Target, a Knr4/Smi1-like domain-containing protein from Mucilaginibacter: MEKWVTEAIELWKADGVKLNAGSSLKELEGVERRNGFKFPDDFKILYAHVNGFEDFDSRGFMLSLWSTGRIIEENDISMDCIMFADFSLSVCQYGFEKKTGRIFKAYTHFQQGGEYLTDSFREFIDLFNSESELLF

Starting minibinder, 85 residues: SKIKKLLKKAENQAKGVRKEIAYYRALKASSSSDAKRKRKRMRFVLVSQLIHVDEYIDEMEKKGVDPGRYRRLLETREMLKEALS

Predicted structure:
Amino acid sequence: MEKWVTEAIELWKADGVKLNAGSSLKELEGVERRNGFKFPDDFKILYAHVNGFEDFDSRGFMLSLWSTGRIIEENDISMDCIMFADFSLSVCQYGFEKKTGRIFKAYTHFQQGGEYLTDSFREFIDLFNSESELLF
Amino acid sequence: SKIKKLLKKAENQAKGVRKEIAYYRALKASSSSDAKRKRKRMRFVLVSQLIHVDEYIDEMEKKGVDPGRYRRLLETREMLKEALS
């Protein structure tokens, strides 16, 4: 298991988050087919070890990482994006732009569109874990 | 069922928003500059949550769900209005 994955899981356990057991490659590929999007390798590496937080559980300043089940429920193939995390019960959501693979944030209300965050899921996890002001 | 999923989402929303209201009220009691910045962000959050809660309630009413089944969400909406007043 890669060190950044171990460190993230240790942090989330220390924060008291209930974590789901890792997803199979078959499950991840199912999510990809349902949404018409291929997850990057670092996303798959993390989700093979931990399938997000128990739904609606959160850490730090109200940040949540979604299970594959929640990703399926909240997204569909018609969307230009695939959301996988949120701030404050979806006041703001974080996701991949399907065409570019870039990660952006979008406020559910009072916003005109998404704002670019990073090209890298691993870097997003660094922002998420540090509660970077860029997430808000 | 779709109604059962909707009720579960509403319950989770009500529970989480109540924690956010408590956090907001604690921030209002503090005079630190850090609390002032966070209070401004949390006011925006609670306004957004009021819209979310209203959307859930509208969907429940549209589907004819008995209000007694989402009483906690209805109470949470009133708590939001009070916290923002």

The site was a largely hydrophobic stretch of target loops and strands, including Phe56, Phe61, Met62, Phe87 to Val91, Tyr107, His109 and Phe110, plus the helical acids Glu73 and Glu133. The binder met it with helix 1 (Lys9 to Tyr23) and helix 2 (Arg37 to Glu55). All structures and outcomes here were computed, not measured.

## Mutant 1: positions 5 and 41

Judged against the starting design, p.Lys5Asn with p.Arg41Tyr left predicted binding about unchanged. Asn5 hydrogen-bonded to target Glu73, which lysine had only grazed. Tyr41 gave up the salt bridge to target Glu133 but added Phe87 packing and a Tyr107 hydrogen bond. Gains and losses may have cancelled, and the starting design remained the current lead.

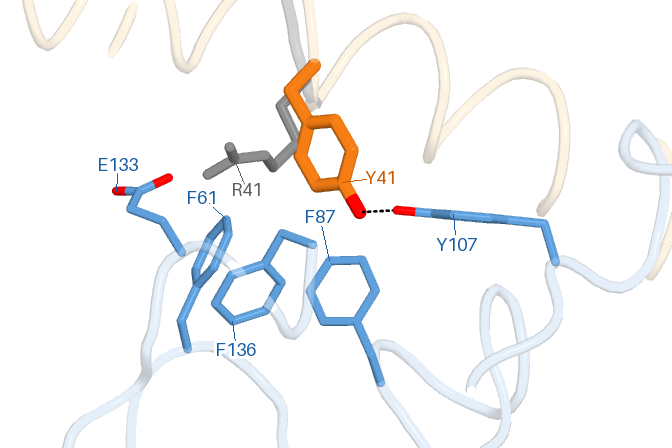
p.Arg41Tyr, old side chain gray and new orange, with target Phe61, Phe87, Tyr107, Glu133 and Phe136 in blue. Here and below, any dashes link polar atoms that lie close in one sampled model; a bond that most other predictions lack is treated as absent in the text.

## Mutant 2: positions 45 and 52

The p.Val45Leu and p.His52Ser mutant was predicted to bind far more loosely than the current lead. Val45 had rested on target Phe87 and Val91, and His52 on Ser90 and His109. The mutant could not be docked reliably, and the pair alone could not show which substitution was responsible.

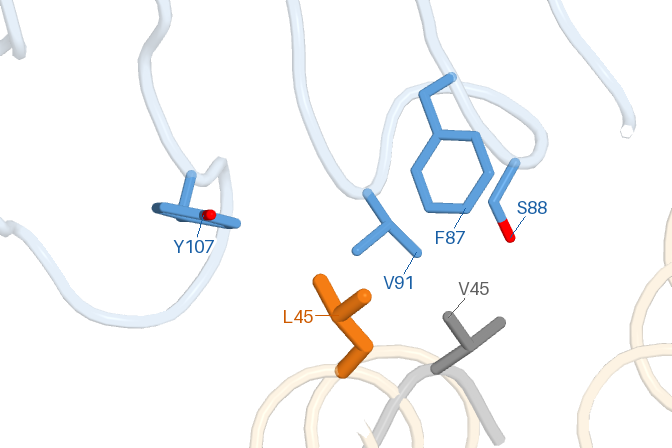
p.Val45Leu beside target Phe87, Ser88, Val91 and Tyr107.

## Mutant 3: position 44

Predicted binding strength for p.Phe44Glu was far below the current lead's. The phenylalanine had packed against target Tyr107 and Phe110, whereas glutamate found no lasting partner. A charged group was probably a poor replacement for a ring on this aromatic patch.

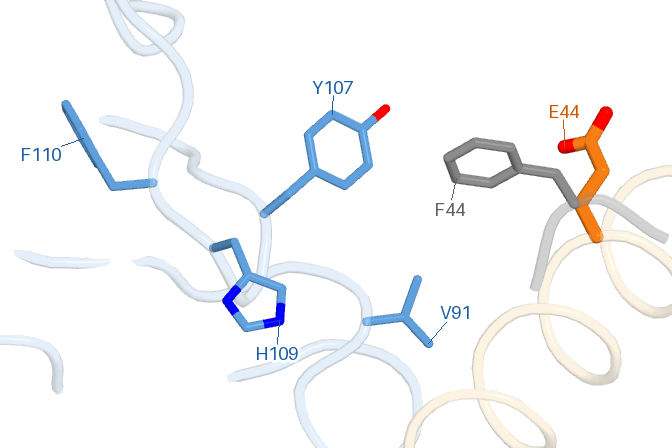
p.Phe44Glu near target Val91, Tyr107, His109 and Phe110.

## Mutant 4: position 20

As for p.Glu20Met, it bound more loosely in the model. Methionine lay against target Met62, Ser88 and Leu89, but Ser88 lost its hydrogen bonds from the side chains of binder Glu20 and Gln49. The extra packing apparently did not cover that cost here.

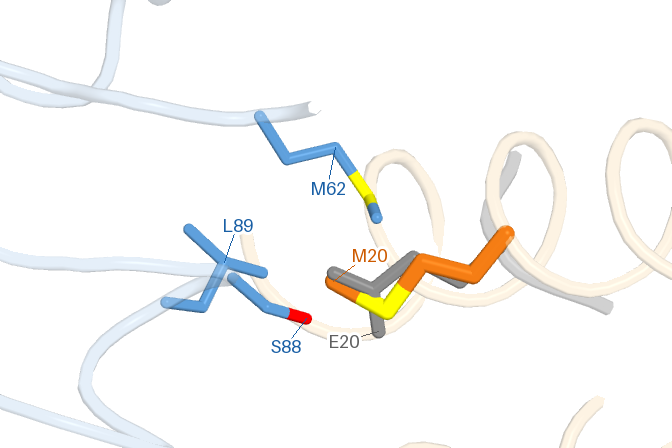
p.Glu20Met with target Met62, Ser88 and Leu89.

## Mutant 5: position 51

Against the current lead, p.Ile51Val conferred no real change in predicted binding and was not kept. Valine still reached target His109 and Phe110, suggesting that a smaller branched side chain sufficed, although binder Ser48 lost its hydrogen bond to His109.

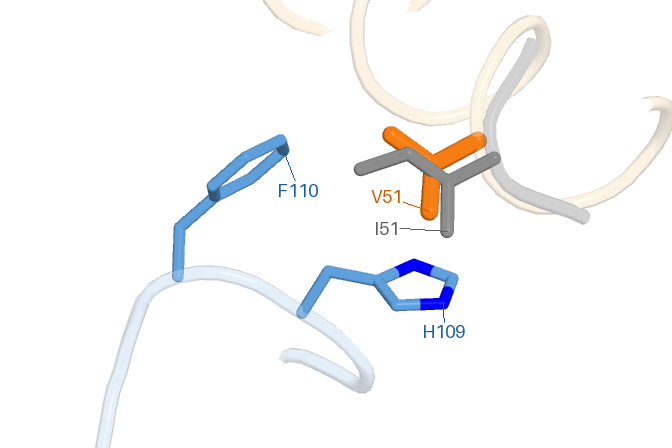
p.Ile51Val against target His109 and Phe110.

## Mutant 6: position 48

The p.Ser48Leu mutant came out as a looser predicted binder. Leucine packed on target Val91, Tyr107 and His109 but could not make serine's hydrogen bond to His109, and binder His52 shifted off target Ser90. A small polar residue seemed to fit better.

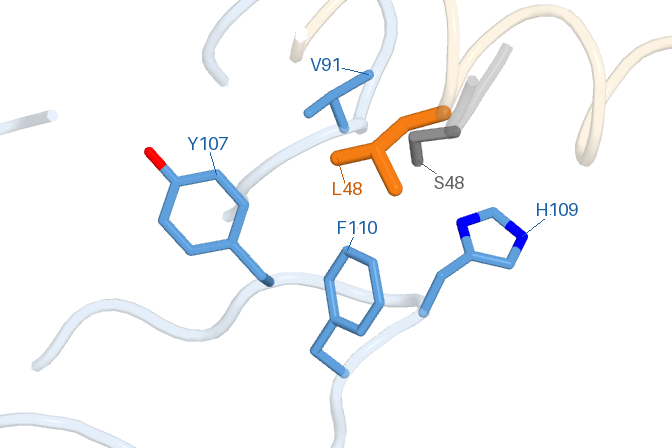
p.Ser48Leu among target Val91, Tyr107, His109 and Phe110.

## Mutant 7: position 48

Computed binding strength for p.Ser48Arg was far lower than the current lead's. No dependable complex emerged. Arginine was plausibly too long for the space serine had occupied between target Val91 and His109.

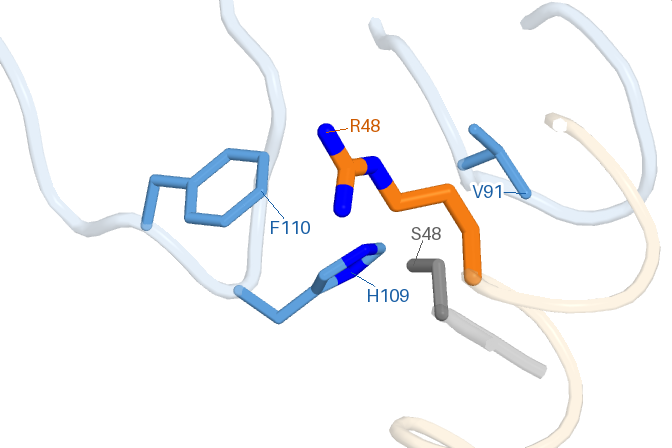
p.Ser48Arg with target Val91, His109 and Phe110.

## Mutant 8: position 9

With p.Lys9Arg, the binder was predicted to hold about as well as the current lead, which stayed in place. Arginine retained the salt bridge to target Glu73 and also reached Glu74, so either basic residue appeared adequate.

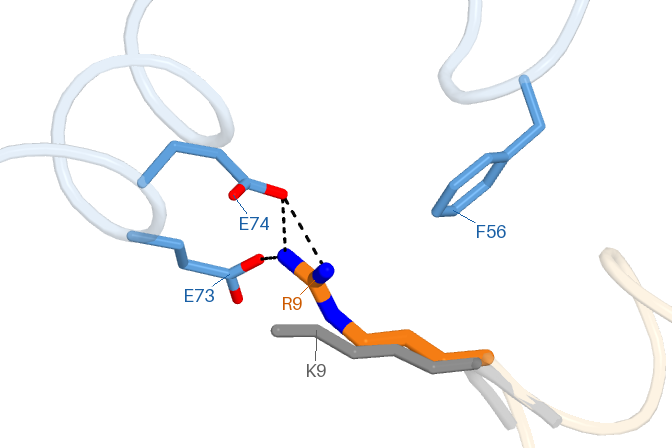
p.Lys9Arg near target Phe56, Glu73 and Glu74.

## Mutant 9: position 55

Relative to the current lead, p.Glu55Lys greatly diminished predicted binding. Lysine merely leaned on target His109, where glutamate had made a hydrogen bond. Contacts as distant as binder Arg37 to target Glu133 also vanished, hinting that the charge reversal unsettled the wider interface.

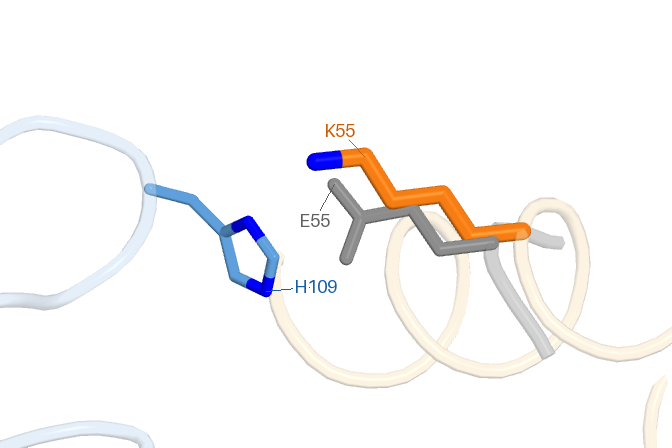
p.Glu55Lys beside target His109.

## Mutant 10: position 45

On its own, p.Val45Leu was predicted to be a far looser binder. Leucine kept target Phe87 but traded Val91 for Phe61, and binder Phe44, Ser48 and Gln49 all lost contacts. The longer side chain may have nudged helix 2 out of place, and could by itself account for mutant 2.

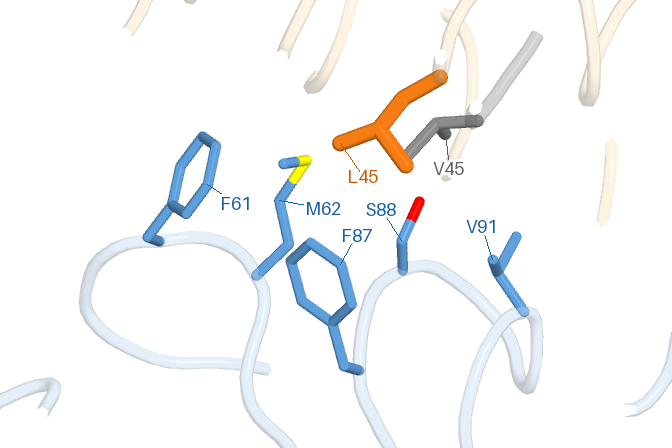
p.Val45Leu among target Phe61, Met62, Phe87, Ser88 and Val91.

## Mutant 11: position 9

Modelled binding strength for p.Lys9Glu fell far below the current lead's. The salt bridge to target Glu73 disappeared and nothing replaced it. Since arginine had been tolerated, repulsion from this acidic patch was a likely cause.

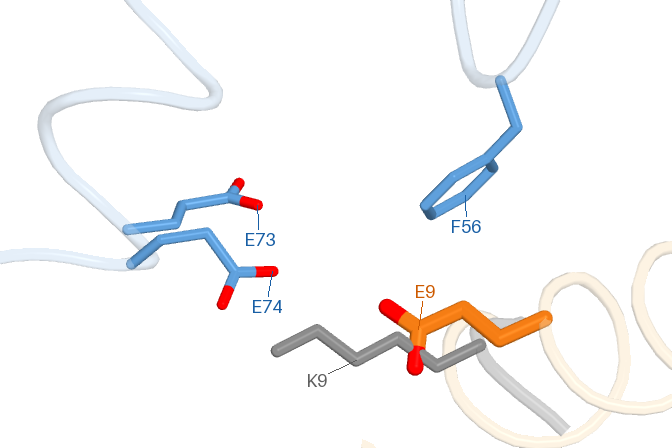
p.Lys9Glu near target Phe56, Glu73 and Glu74.

## Mutant 12: positions 8, 13 and 20

Together, p.Lys8Trp, p.Gln13Arg and p.Glu20Met bound more tightly in the model, and this mutant became the current lead. Lys8 had lacked a regular partner, whereas Trp8 lay on target Asp55 and Phe56. Arg13 added a hydrogen bond to the backbone of target Leu89, and Met20 packed as in mutant 4. Because p.Glu20Met alone had been unfavorable, the gain probably came from one or both of the others, or from the combination.

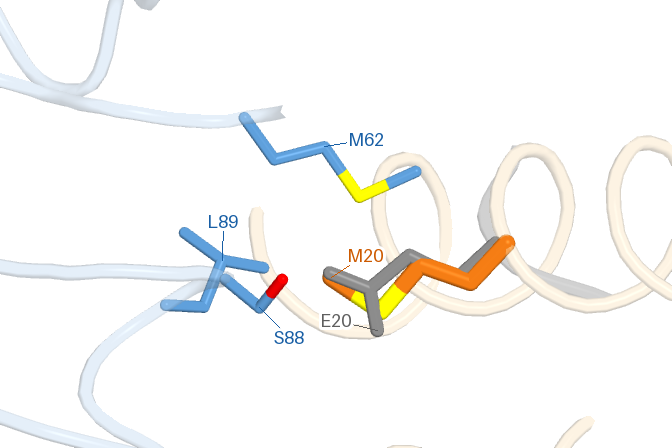
p.Glu20Met with target Met62, Ser88 and Leu89.

## Mutant 13: position 37

Judged against the current lead, p.Arg37Lys made little difference to predicted binding and was not adopted. Lysine did not maintain the salt bridge to target Glu133, which therefore looked dispensable at this position.

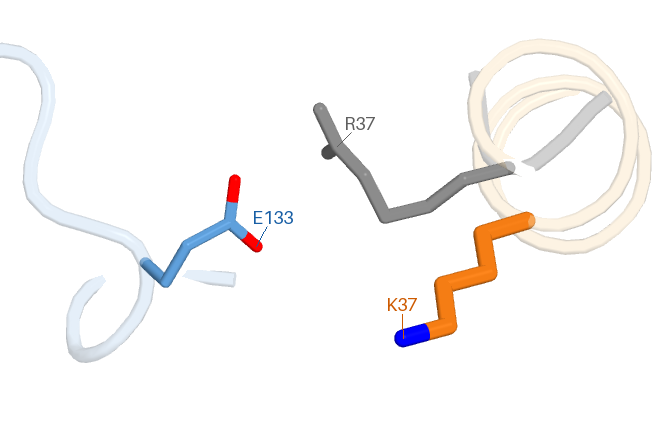
p.Arg37Lys near target Glu133.

## Mutant 14: position 55

The p.Glu55Ile mutant was expected to be far looser than the current lead. Isoleucine hardly reached target His109, and binder Ser48 and His52 lost hydrogen bonds to target His109 and Ser90, respectively. As with lysine, removing the acid seemed to disturb its neighbors.

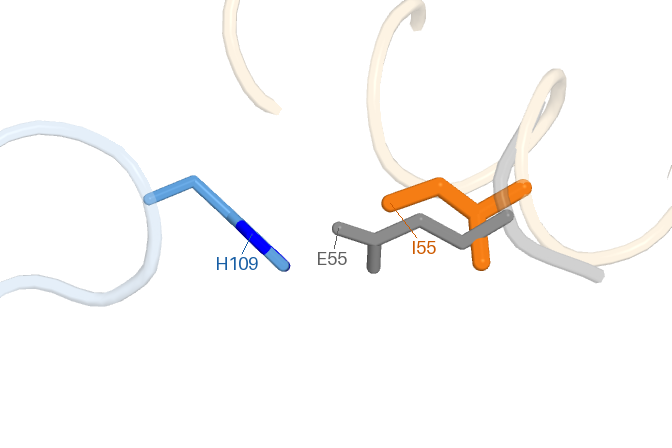
p.Glu55Ile beside target His109.

## Mutant 15: positions 8 and 48

Predicted binding strength for p.Trp8Tyr with p.Ser48Ala was far lower. Tyr8 kept target Phe56 but not Asp55, while Ala48 touched target Val91 and Phe110 and lost the His109 hydrogen bond. Either the smaller ring or the missing hydroxyl could have been responsible.

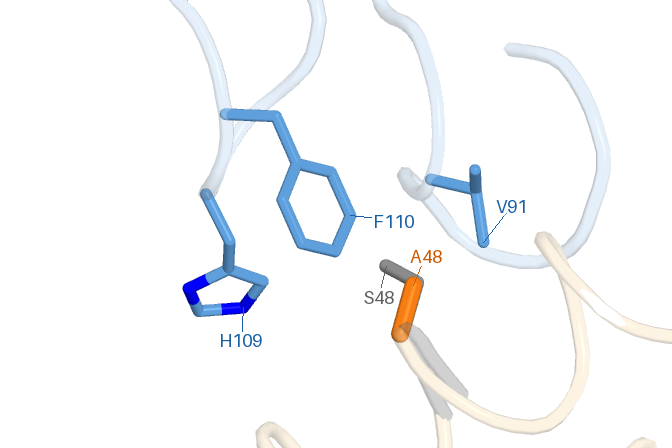
p.Ser48Ala with target Val91, His109 and Phe110.

## Mutant 16: positions 41 and 45

Combining p.Arg41Trp and p.Val45Leu gave far looser modelled binding. Trp41 packed on target Phe87 and Tyr107 but lost Phe61, Phe136 and the Glu133 salt bridge. Leu45 kept valine's partners, yet binder Arg13 and Met20 stopped packing on target Leu89. Leucine had already been costly alone, so tryptophan's share was unclear.

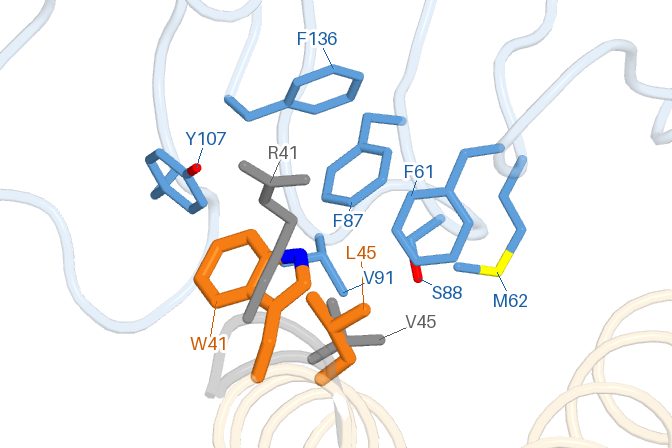
p.Arg41Trp and p.Val45Leu with target Phe61, Met62, Phe87, Ser88, Val91, Tyr107 and Phe136.

## Mutant 17: position 47

Compared with the current lead, p.Val47Glu improved predicted binding and was carried forward. Glutamate packed on target Phe110 as valine had, while binder His52 lost its Ser90 packing and Glu55 its hydrogen bond to target His109. The contacts did not explain the gain, but they suggested that this bond was not the whole reason Glu55 mattered.

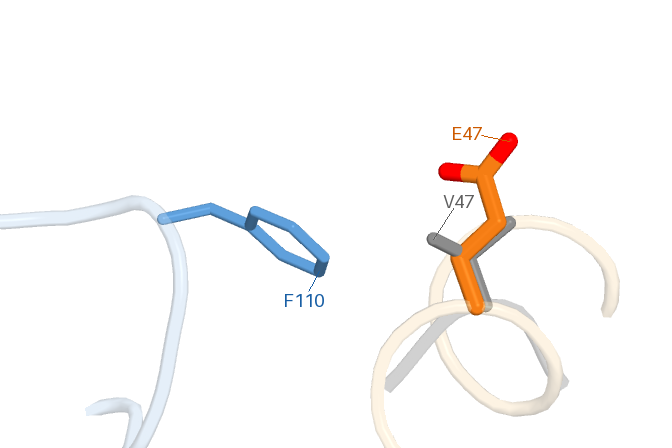
p.Val47Glu against target Phe110.

## Mutant 18: position 51

The p.Ile51Phe mutant was predicted to be far looser, and its position on the target was uncertain. Isoleucine and valine had both fitted against target His109 and Phe110, so the rigid ring was probably too bulky.

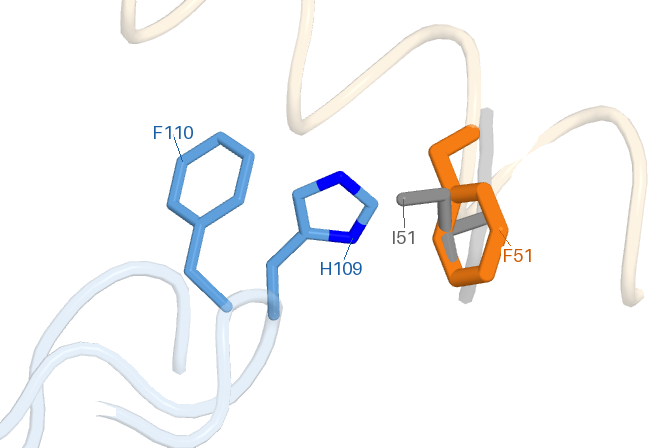
p.Ile51Phe near target His109 and Phe110.

## Mutant 19: positions 5 and 52

Computed binding strength for p.Lys5Arg with p.His52Phe was higher, making this the current lead. Arg5 preserved the salt bridge that Lys5 had by then formed with target Glu73. Phe52 gave up a hydrogen bond to the target's Ser90 backbone and packed across Ser90, Val91, Thr108 and His109. That broader packing was a plausible benefit, though neither substitution was tested alone.

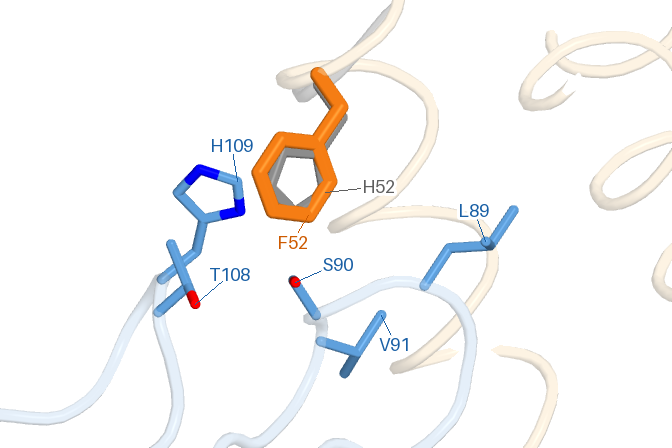
p.His52Phe among target Leu89, Ser90, Val91, Thr108 and His109.

## What the predictions favored

Mutant 19 was the best design overall, with a confidently modelled interface and far better predicted binding than the start. It carried p.Lys5Arg, p.Lys8Trp, p.Gln13Arg, p.Glu20Met, p.Val47Glu and p.His52Phe.

Final sequence: SKIKRLLWKAENRAKGVRKMIAYYRALKASSSSDAKRKRKRMRFVLESQLIFVDEYIDEMEKKGVDPGRYRRLLETREMLKEALS

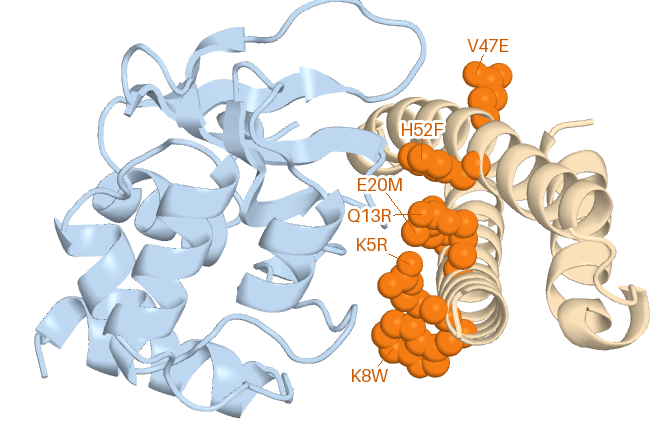
The final complex, with the target pale blue, the binder pale orange and side chains changed from the start as orange spheres.

On helix 2, the predictions favored a closely fitted core: aromatic Phe44 on target Tyr107 and Phe110, compact Val45 on Phe87 and Val91, small polar Ser48 bonded to His109, and isoleucine or valine at binder position 51. They also favored glutamate at binder positions 47 and 55, for less clear reasons.

On helix 1, they favored a positive charge at position 9, facing target Glu73. Binder Arg5, Trp8, Arg13, Met20 and Phe52 helped only as members of combinations, and Met20 alone was unfavorable.

The things to avoid, going by the predictions, were extra bulk at binder positions 45, 48 and 51, an acid at 9 or 44, and lysine or isoleucine at 55.